# Designing a minibinder against peptidase inhibitor I78

Our target is peptidase inhibitor I78, from Sphingomonadales.

Target sequence: MIHTGKLIAILPAAALAACATTSANEPGTPDAGNAETAMCDPAAAQSYVGQKATPQVGEQILDATGARQLRWGPPRTAFTMDFRQDRVNVMYDDAMTITQVTCG

Starting binder: DDDEDDDREIRIARNIIINMQEQLQEFQALRARGADAEEVDRFRNQMRYFLREFIEYLRERGDEPEGRRYLRIFRRFFRIIEQ

The predicted pose of the binder on its target:
Amino acid sequence: MIHTGKLIAILPAAALAACATTSANEPGTPDAGNAETAMCDPAAAQSYVGQKATPQVGEQILDATGARQLRWGPPRTAFTMDFRQDRVNVMYDDAMTITQVTCG
Amino acid sequence: DDDEDDDREIRIARNIIINMQEQLQEFQALRARGADAEEVDRFRNQMRYFLREFIEYLRERGDEPEGRRYLRIFRRFFRIIEQ
Repeated sequence: MIHTGKLIAILPAAALAACATTSANEPGTPDAGNAETAMCDPAAAQSYVGQKATPQVGEQILDATGARQLRWGPPRTAFTMDFRQDRVNVMYDDAMTITQVTCG
Repeated sequence: DDDEDDDREIRIARNIIINMQEQLQEFQALRARGADAEEVDRFRNQMRYFLREFIEYLRERGDEPEGRRYLRIFRRFFRIIEQ
């Protein structure tokens, strides 16, 4: 029941096989449209920038983006670059005002 | 459909717990690196705000057994950040 992080771990193991040069040509553009619309659409939630970071607004962002997970991001936070297609990230400032909504 | 709304609230609470655990790790890393006390306090205040908001959110949704467990976890996070 833990996060689907297990799926991501499988991908790094495959990359261990090496110099997988053929797959390295796919930079993984963030605009892969056919899968994005099913998992998380960040454009649908840009109107929430400027609103308060509250649970109610979080529910609205989940509904608007289609994401299954929401992650709150505090200001000036450095975190690892783990990408999840079904997660919306909602960043806020020191006044608890939403400043950015992204998928990943 | 009514069950879908309850499942959504539980998913939100679960995601918040995971997110708060990550923020707690960042908070402790800030302190371990010797960050300014004001920067540490600002981070603590933001965590306190979110914990308070989500405790209120869960209380308004009624007295469900899973909600009570999540409230207990959030209160534990409160104690940790106040140290």

Every structure and outcome here is computed, so each verdict comes from a model's prediction and none from a measurement.

## Around the target's Trp72 and Tyr92

We begin by changing the binder's phenylalanine 50 to leucine. Its ring, on the second helix, rests against the target's Ala53, Trp72, Tyr92 and Met96. By the model, this variant is less likely to bind, so the starting design remains our reference, the best design so far. The model cannot place the variant with confidence. Leucine is probably too small to replace an aromatic ring in this hydrophobic patch.

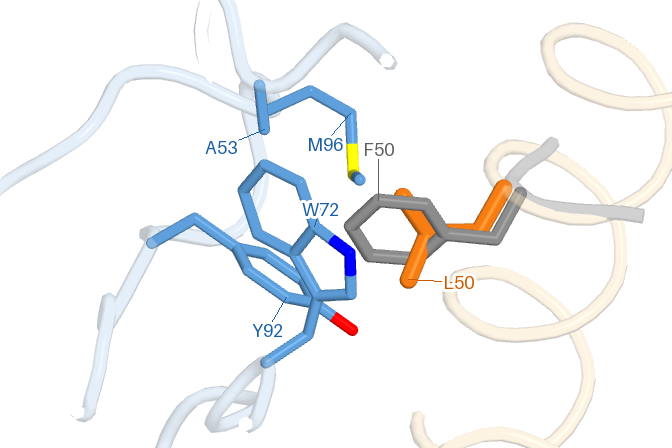
Phenylalanine 50 to leucine, with the old side chain gray, the new one orange, and target Ala53, Trp72, Tyr92 and Met96 blue. Only one of the repeated predictions is pictured each time, with dashes for its possible hydrogen bonds; the description keeps to bonds found in a majority of the models.

Now we change asparagine 19 to histidine and aspartate 41 to asparagine. Asn19, on the first helix, lies against target Arg71 and Trp72 and hydrogen-bonds to the Trp72 backbone, while Asp41 has no lasting contact. The pair is predicted to stabilize the complex and becomes the reference. His19 meets target Trp72, Pro74 and Tyr92, with a hydrogen bond to that tyrosine. A polar ring plausibly suits these neighbors, though we cannot separate the two changes.

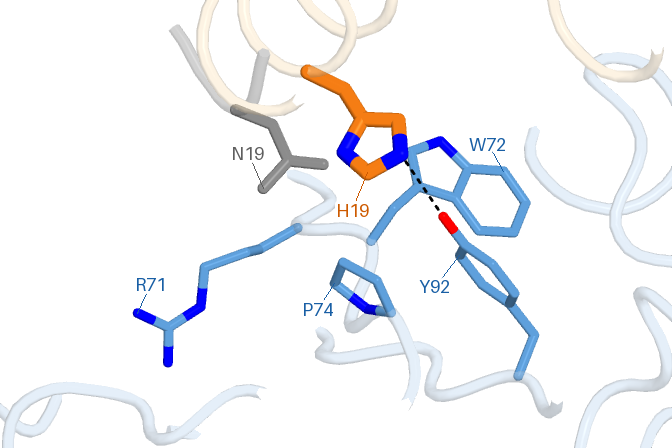
Asparagine 19 to histidine, beside target Arg71, Trp72, Pro74 and Tyr92.

Next come isoleucine 12 to leucine and phenylalanine 50 to aspartate. Ile12 touches target Glu59, and Phe50 touches target Ala53, Trp72 and Met96. The model finds binding far less likely, and we keep the reference. No reliable pose emerges. Burying a charge among hydrophobic residues is the likely problem, although Leu12 may contribute.

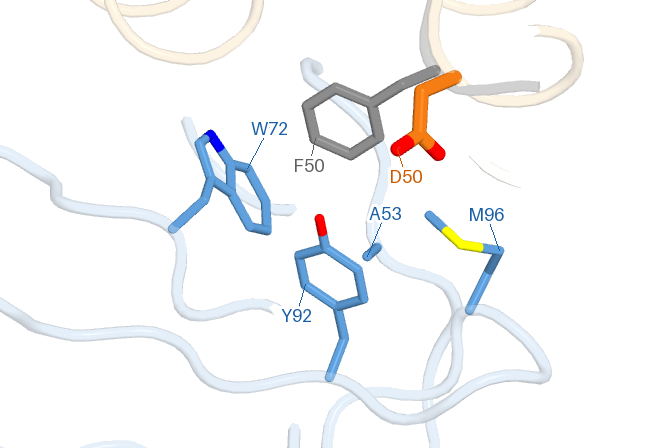
Phenylalanine 50 to aspartate, overlaid on the earlier pose, with target Ala53, Trp72, Tyr92 and Met96.

What about tyrosine 49 to leucine? The tyrosine leans on target Met96. Predicted stability is about the same, and the reference stays. Leu49 still reaches Met96, while polar contacts are gained and lost elsewhere. Apparently a different hydrophobic side chain can serve here.

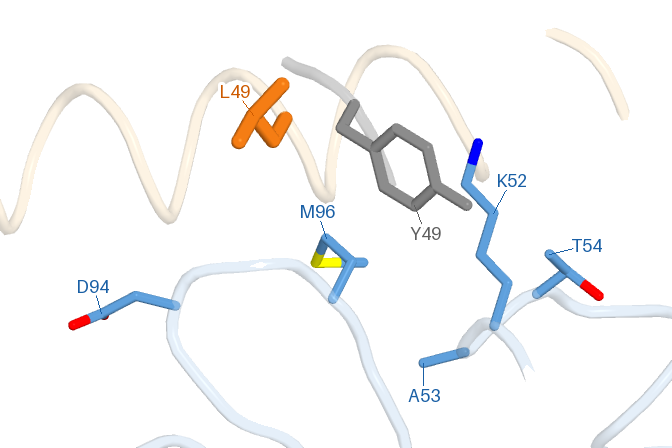
Tyrosine 49 to leucine, near target Lys52, Ala53 and Met96.

## From the target's strand at Leu70 to its helix

On the first helix, we change asparagine 15 to phenylalanine. The asparagine only grazes target Leu70. This variant is more likely to bind, by the model, and we carry it forward. Phe15 spreads across target Leu62, Gln69 and Leu70, probably covering nonpolar surface that the small amide leaves exposed.

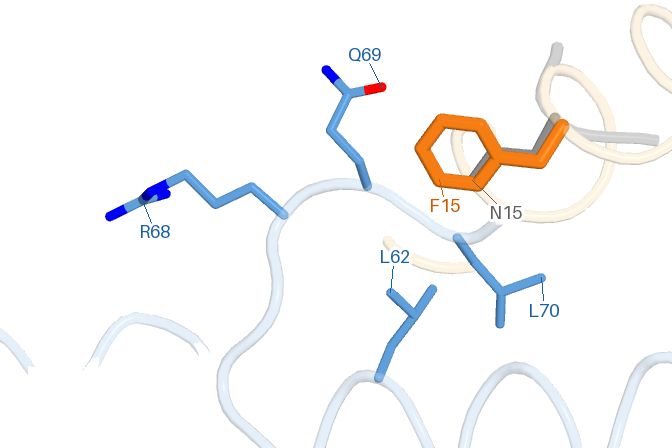
Asparagine 15 to phenylalanine, with target Leu62, Arg68, Gln69 and Leu70.

This variant combines glutamine 23 to glutamate, tyrosine 49 to glutamine and phenylalanine 50 to leucine. Gln23 brushes target Pro74. Tyr49 touches target Met96 and hydrogen-bonds to the Ala53 backbone, and Phe50 sits against target Trp72, Tyr92 and Met96. Together the changes are predicted to destabilize the complex greatly, so we drop them. The model settles on no trustworthy arrangement. Losing neighboring rings could strip the second helix of its grip, but the new charge may matter too.

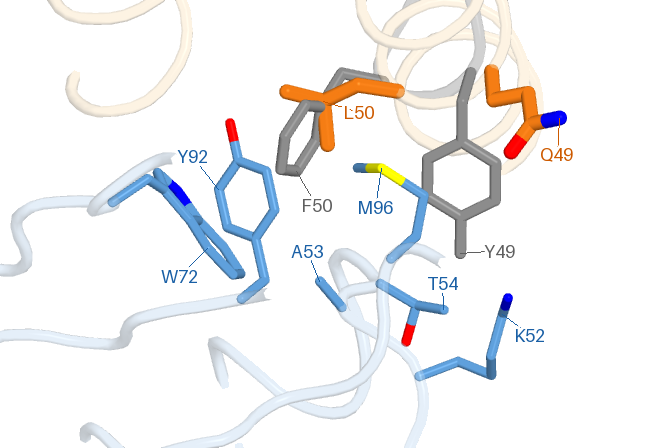
Phenylalanine 50 to leucine and tyrosine 49 to glutamine, overlaid on the earlier pose, with target Ala53, Trp72, Tyr92 and Met96.

Now take isoleucine 12 to valine, phenylalanine 43 to valine and phenylalanine 54 to tyrosine. Ile12 contacts target Pro55 and Gly58, Phe54 also contacts Pro55, and Phe43 has no steady partner. Binding becomes more likely, by the model, and all three enter the reference. Val12 touches target Pro55 and Glu59, Tyr54 only skims Pro55, and Val43 stays clear. The binder's Arg11 gains a hydrogen bond to the backbone of target Arg68. The helices may seat better, but no single change can take the credit.

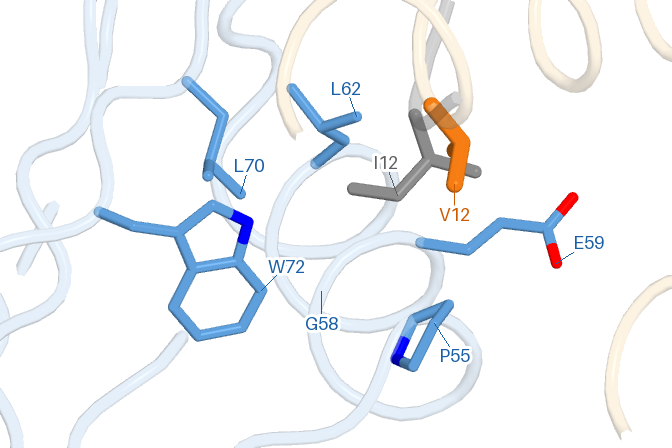
Isoleucine 12 to valine, near target Pro55, Gly58, Glu59 and Leu62.

We next change glutamine 23 to asparagine, phenylalanine 50 to tyrosine and glutamate 56 to leucine. Gln23 rests on target Pro74, Phe50 rests on target Trp72, Tyr92 and Met96, and Glu56 just reaches the target's Gln56. The prediction is a much less stable complex, and the reference holds. The binder shifts: Tyr50 leaves Trp72 and Tyr92 for target Lys52, Ala53 and Thr54, and hydrogen-bonds to the Met96 backbone. Asn23 and Leu56 make no lasting contact, and Phe15 loses target Leu62 and Gln69. The added hydroxyl may fit the original site poorly, though it is not tested alone.

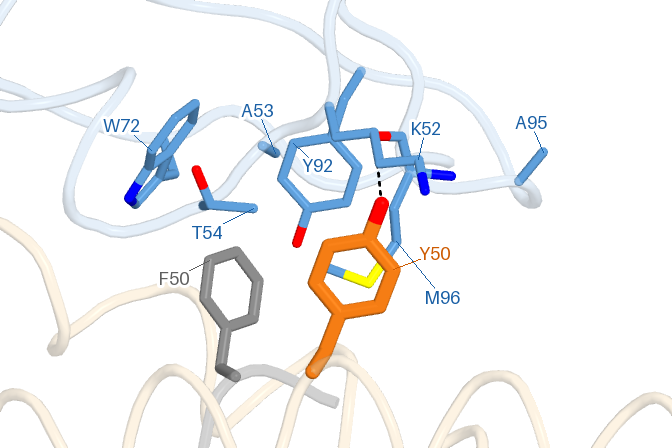
Phenylalanine 50 to tyrosine, with target Lys52, Ala53, Thr54, Trp72, Tyr92 and Met96.

Consider valine 12 to serine with glutamate 60 to threonine. Val12 lies against target Pro55 and Glu59, and Glu60 grazes target Gln56. By the model, binding is about equally likely, so neither change is kept. Ser12 hydrogen-bonds to Glu59, Thr60 has no steady contact, and the binder's Arg11 trades its backbone bond for salt bridges to target Glu59 and Asp63. New polar contacts may offset the lost packing.

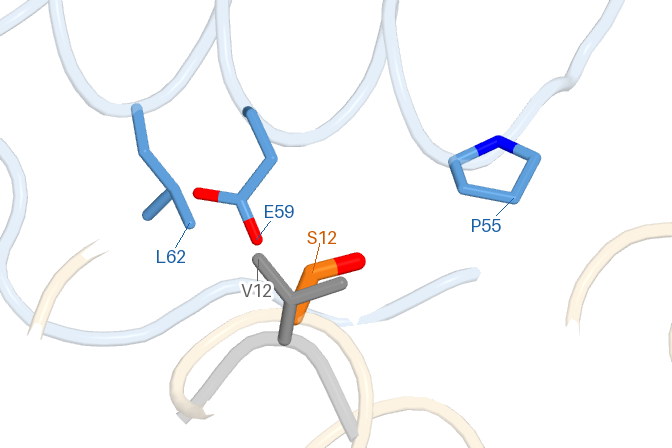
Valine 12 to serine, beside target Pro55, Glu59 and Leu62.

## The target's Tyr92 and Met96, and a binder loop

Here we change glutamine 46 to isoleucine and glycine 67 to methionine. Gln46, on the second helix, hydrogen-bonds to target Asp94 and touches Met96, while Gly67, on the third, sits off the interface. The model predicts a more stable complex, and this is our new reference. Ile46 gives up the hydrogen bond and nestles against target Tyr92 and Met96. Extending the hydrophobic patch is a reasonable explanation, but replacing a glycine could also steady the binder's own helix.

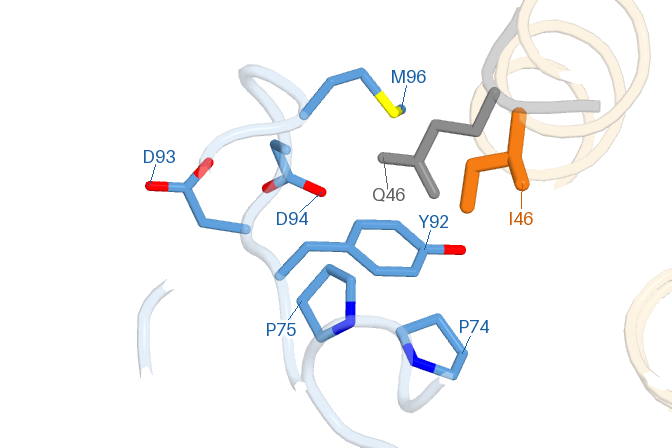
Glutamine 46 to isoleucine, near target Tyr92, Asp94 and Met96.

Then comes glutamine 25 to alanine with phenylalanine 50 to leucine. Gln25 has no regular contact, and Phe50 presses on target Trp72 and Tyr92. This variant is far less likely to bind, by the model, and is set aside. Ala25 stays off the target, and Leu50 only brushes target Ala53 and Tyr92. Since leucine alone also fares worse in the starting design, an underfilled patch is the likeliest reading.

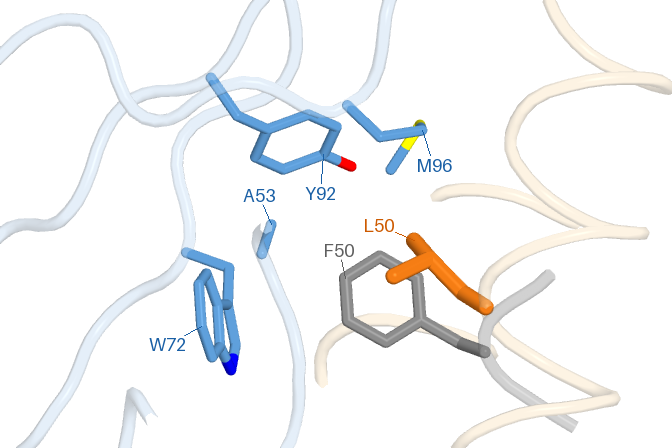
Phenylalanine 50 to leucine, facing target Ala53, Trp72, Tyr92 and Met96.

In a loop of the binder, we change aspartate 63 to asparagine. This aspartate has no steady contact with the target. The change is predicted to destabilize the complex, so we leave it out. Asn63 makes no contact either, yet the binder's His19 loses a hydrogen bond to the backbone of target Trp72, and Phe15 loses target Arg68. Nothing local explains this, so the effect may be indirect.

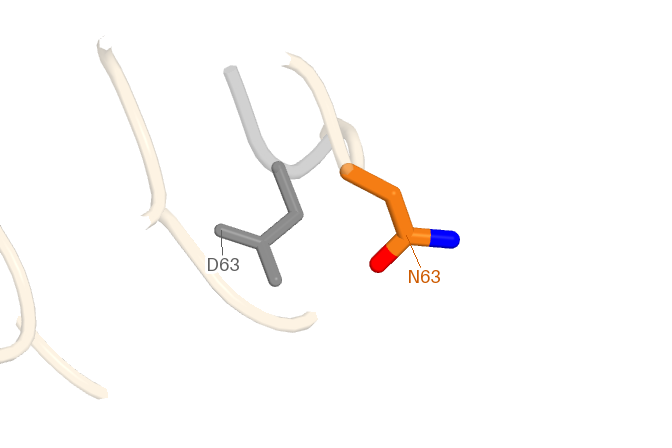
The binder's aspartate 63 to asparagine, with no target residue close enough to draw.

## Along the binder's two contact helices

Now we pair phenylalanine 15 to glutamate with arginine 61 to lysine. Phe15 covers target Leu62, Arg68, Gln69 and Leu70, and Arg61 forms a salt bridge with target Glu59. A large destabilization is predicted, and the reference stands. Lys61 preserves the salt bridge, but Glu15 retains only Gln69 and Leu70, and the binder's Val12 loses target Pro55 and Glu59. That points toward position 15, where a charge would be a poor cover for leucines, without proving it.

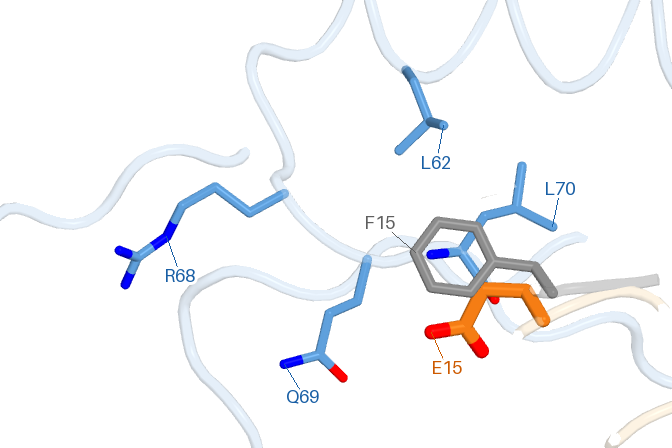
Phenylalanine 15 to glutamate, with target Leu62, Arg68, Gln69 and Leu70.

Another variant brings valine 12 to isoleucine, phenylalanine 50 to tyrosine and glutamate 60 to glutamine. Val12 touches target Pro55 and Glu59, Phe50 touches target Trp72 and Tyr92, and Glu60 now hydrogen-bonds to target Gln56. The model makes binding much less likely, and we keep none of them. Ile12 meets target Glu59 and Leu62, Gln60 loses the hydrogen bond, and Tyr50 keeps its aromatic partners while adding target Ala53. The hydroxyl is again a suspect, but these contacts do not identify the cause.

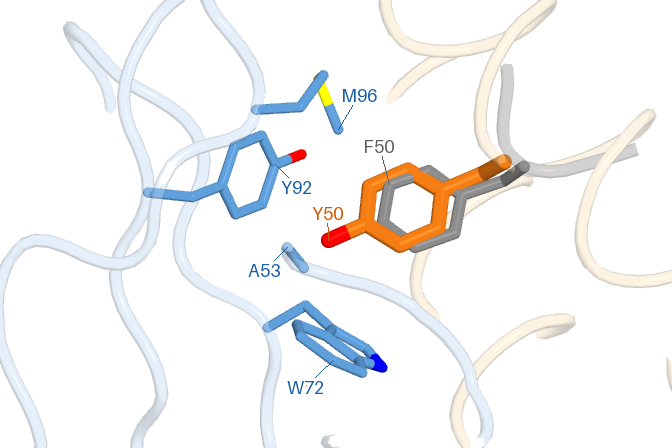
Phenylalanine 50 to tyrosine, among target Ala53, Trp72, Tyr92 and Met96.

## The rims at target Pro74 and Gln56

Let us change only glutamine 23 to leucine. The glutamine makes glancing contact with target Pro74. This is predicted to destabilize the complex severely, so Gln23 stays. Leu23 actually sits more fully on Pro74, while the binder's His19 loses its bond to the backbone of target Trp72. Added hydrophobic contact evidently need not help, and the contacts hardly explain so large an effect.

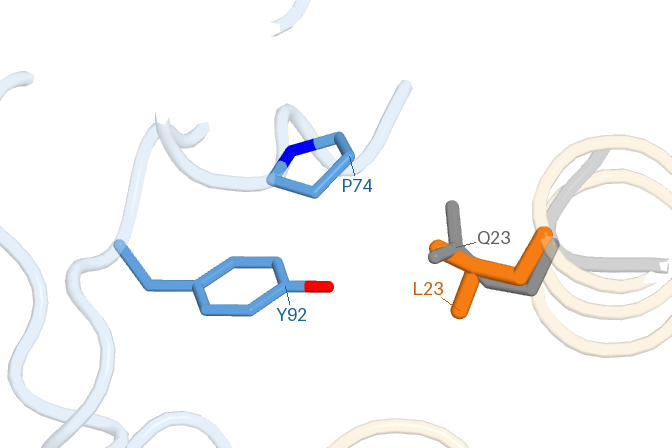
Glutamine 23 to leucine, beside target Pro74 and Tyr92.

We then combine glutamine 23 to leucine with glutamate 82 to aspartate. Gln23 again starts at the edge of target Pro74, and Glu82, on the third helix, has no target partner. Binding is far less likely, by the model, and the reference is unchanged. Leu23 lies on Pro74 and Asp82 stays clear. This time His19 keeps its backbone bond, so losing that bond is unlikely to be the shared cause.

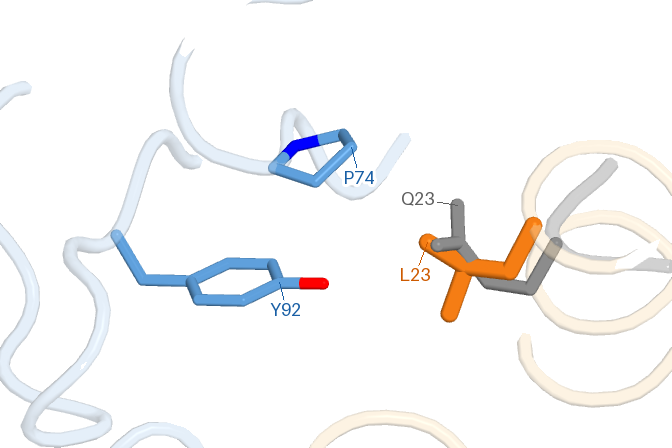
Glutamine 23 to leucine in the paired variant, with target Pro74 and Tyr92.

On the second helix, we change leucine 51 to isoleucine and glutamate 56 to glutamine. Leu51 has no steady target contact, and Glu56 skims the target's Gln56. The pair is predicted to destabilize the complex and is not kept. Neither new residue holds a contact with the target, leaving the result unexplained. A beta-branched isoleucine might suit the helix less well.

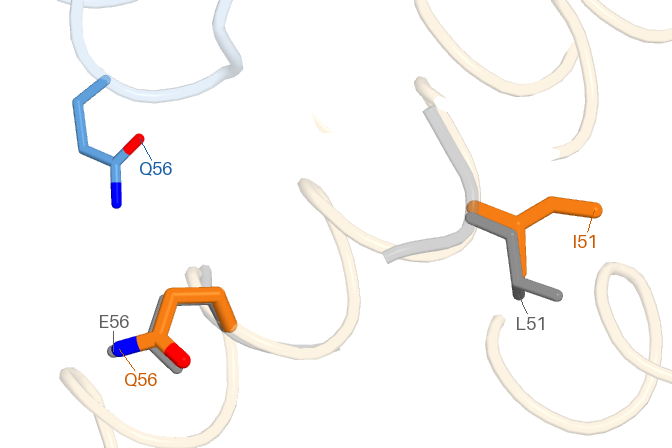
The binder's glutamate 56 to glutamine and leucine 51 to isoleucine, with the target's Gln56.

## The whole interface

Our best design is the reference that carries Val12, Phe15, His19, Asn41, Val43, Ile46, Tyr54 and Met67. By the model, it is far more likely to bind than the starting design, and its interface is predicted with confidence.

Final binder: DDDEDDDREIRVARFIIIHMQEQLQEFQALRARGADAEEVNRVRNIMRYFLREYIEYLRERGDEPEMRRYLRIFRRFFRIIEQ

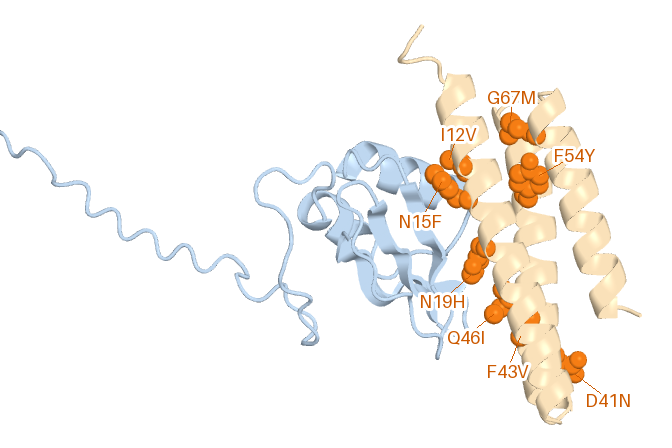
The final complex, with the target pale blue, the binder pale orange, and side chains that differ from the start as orange spheres.

So what does this target want from a binder? The predictions favor phenylalanine at position 50, against target Trp72 and Tyr92, and another at 15, across target Leu62 and the stretch from Arg68 to Leu70. They also favor designs with histidine at 19, which both packs and hydrogen-bonds at Trp72 and Tyr92, and isoleucine at 46, against target Tyr92 and Met96, though each arrives with a companion change.

Around that center, the favored design places its Arg8, Tyr57 and Arg61 at target Glu59, and its Glu60 at target Gln56. Binder position 49 appears to accept tyrosine or leucine, and position 12 valine or serine.

The predictions argue against leucine at binder positions 50 and 23. Variants with aspartate or tyrosine at 50, or glutamate at 15, also fare badly, always alongside other changes. And the model prefers keeping the binder's Gln23 and Asp63, even though they make little or no contact with the target.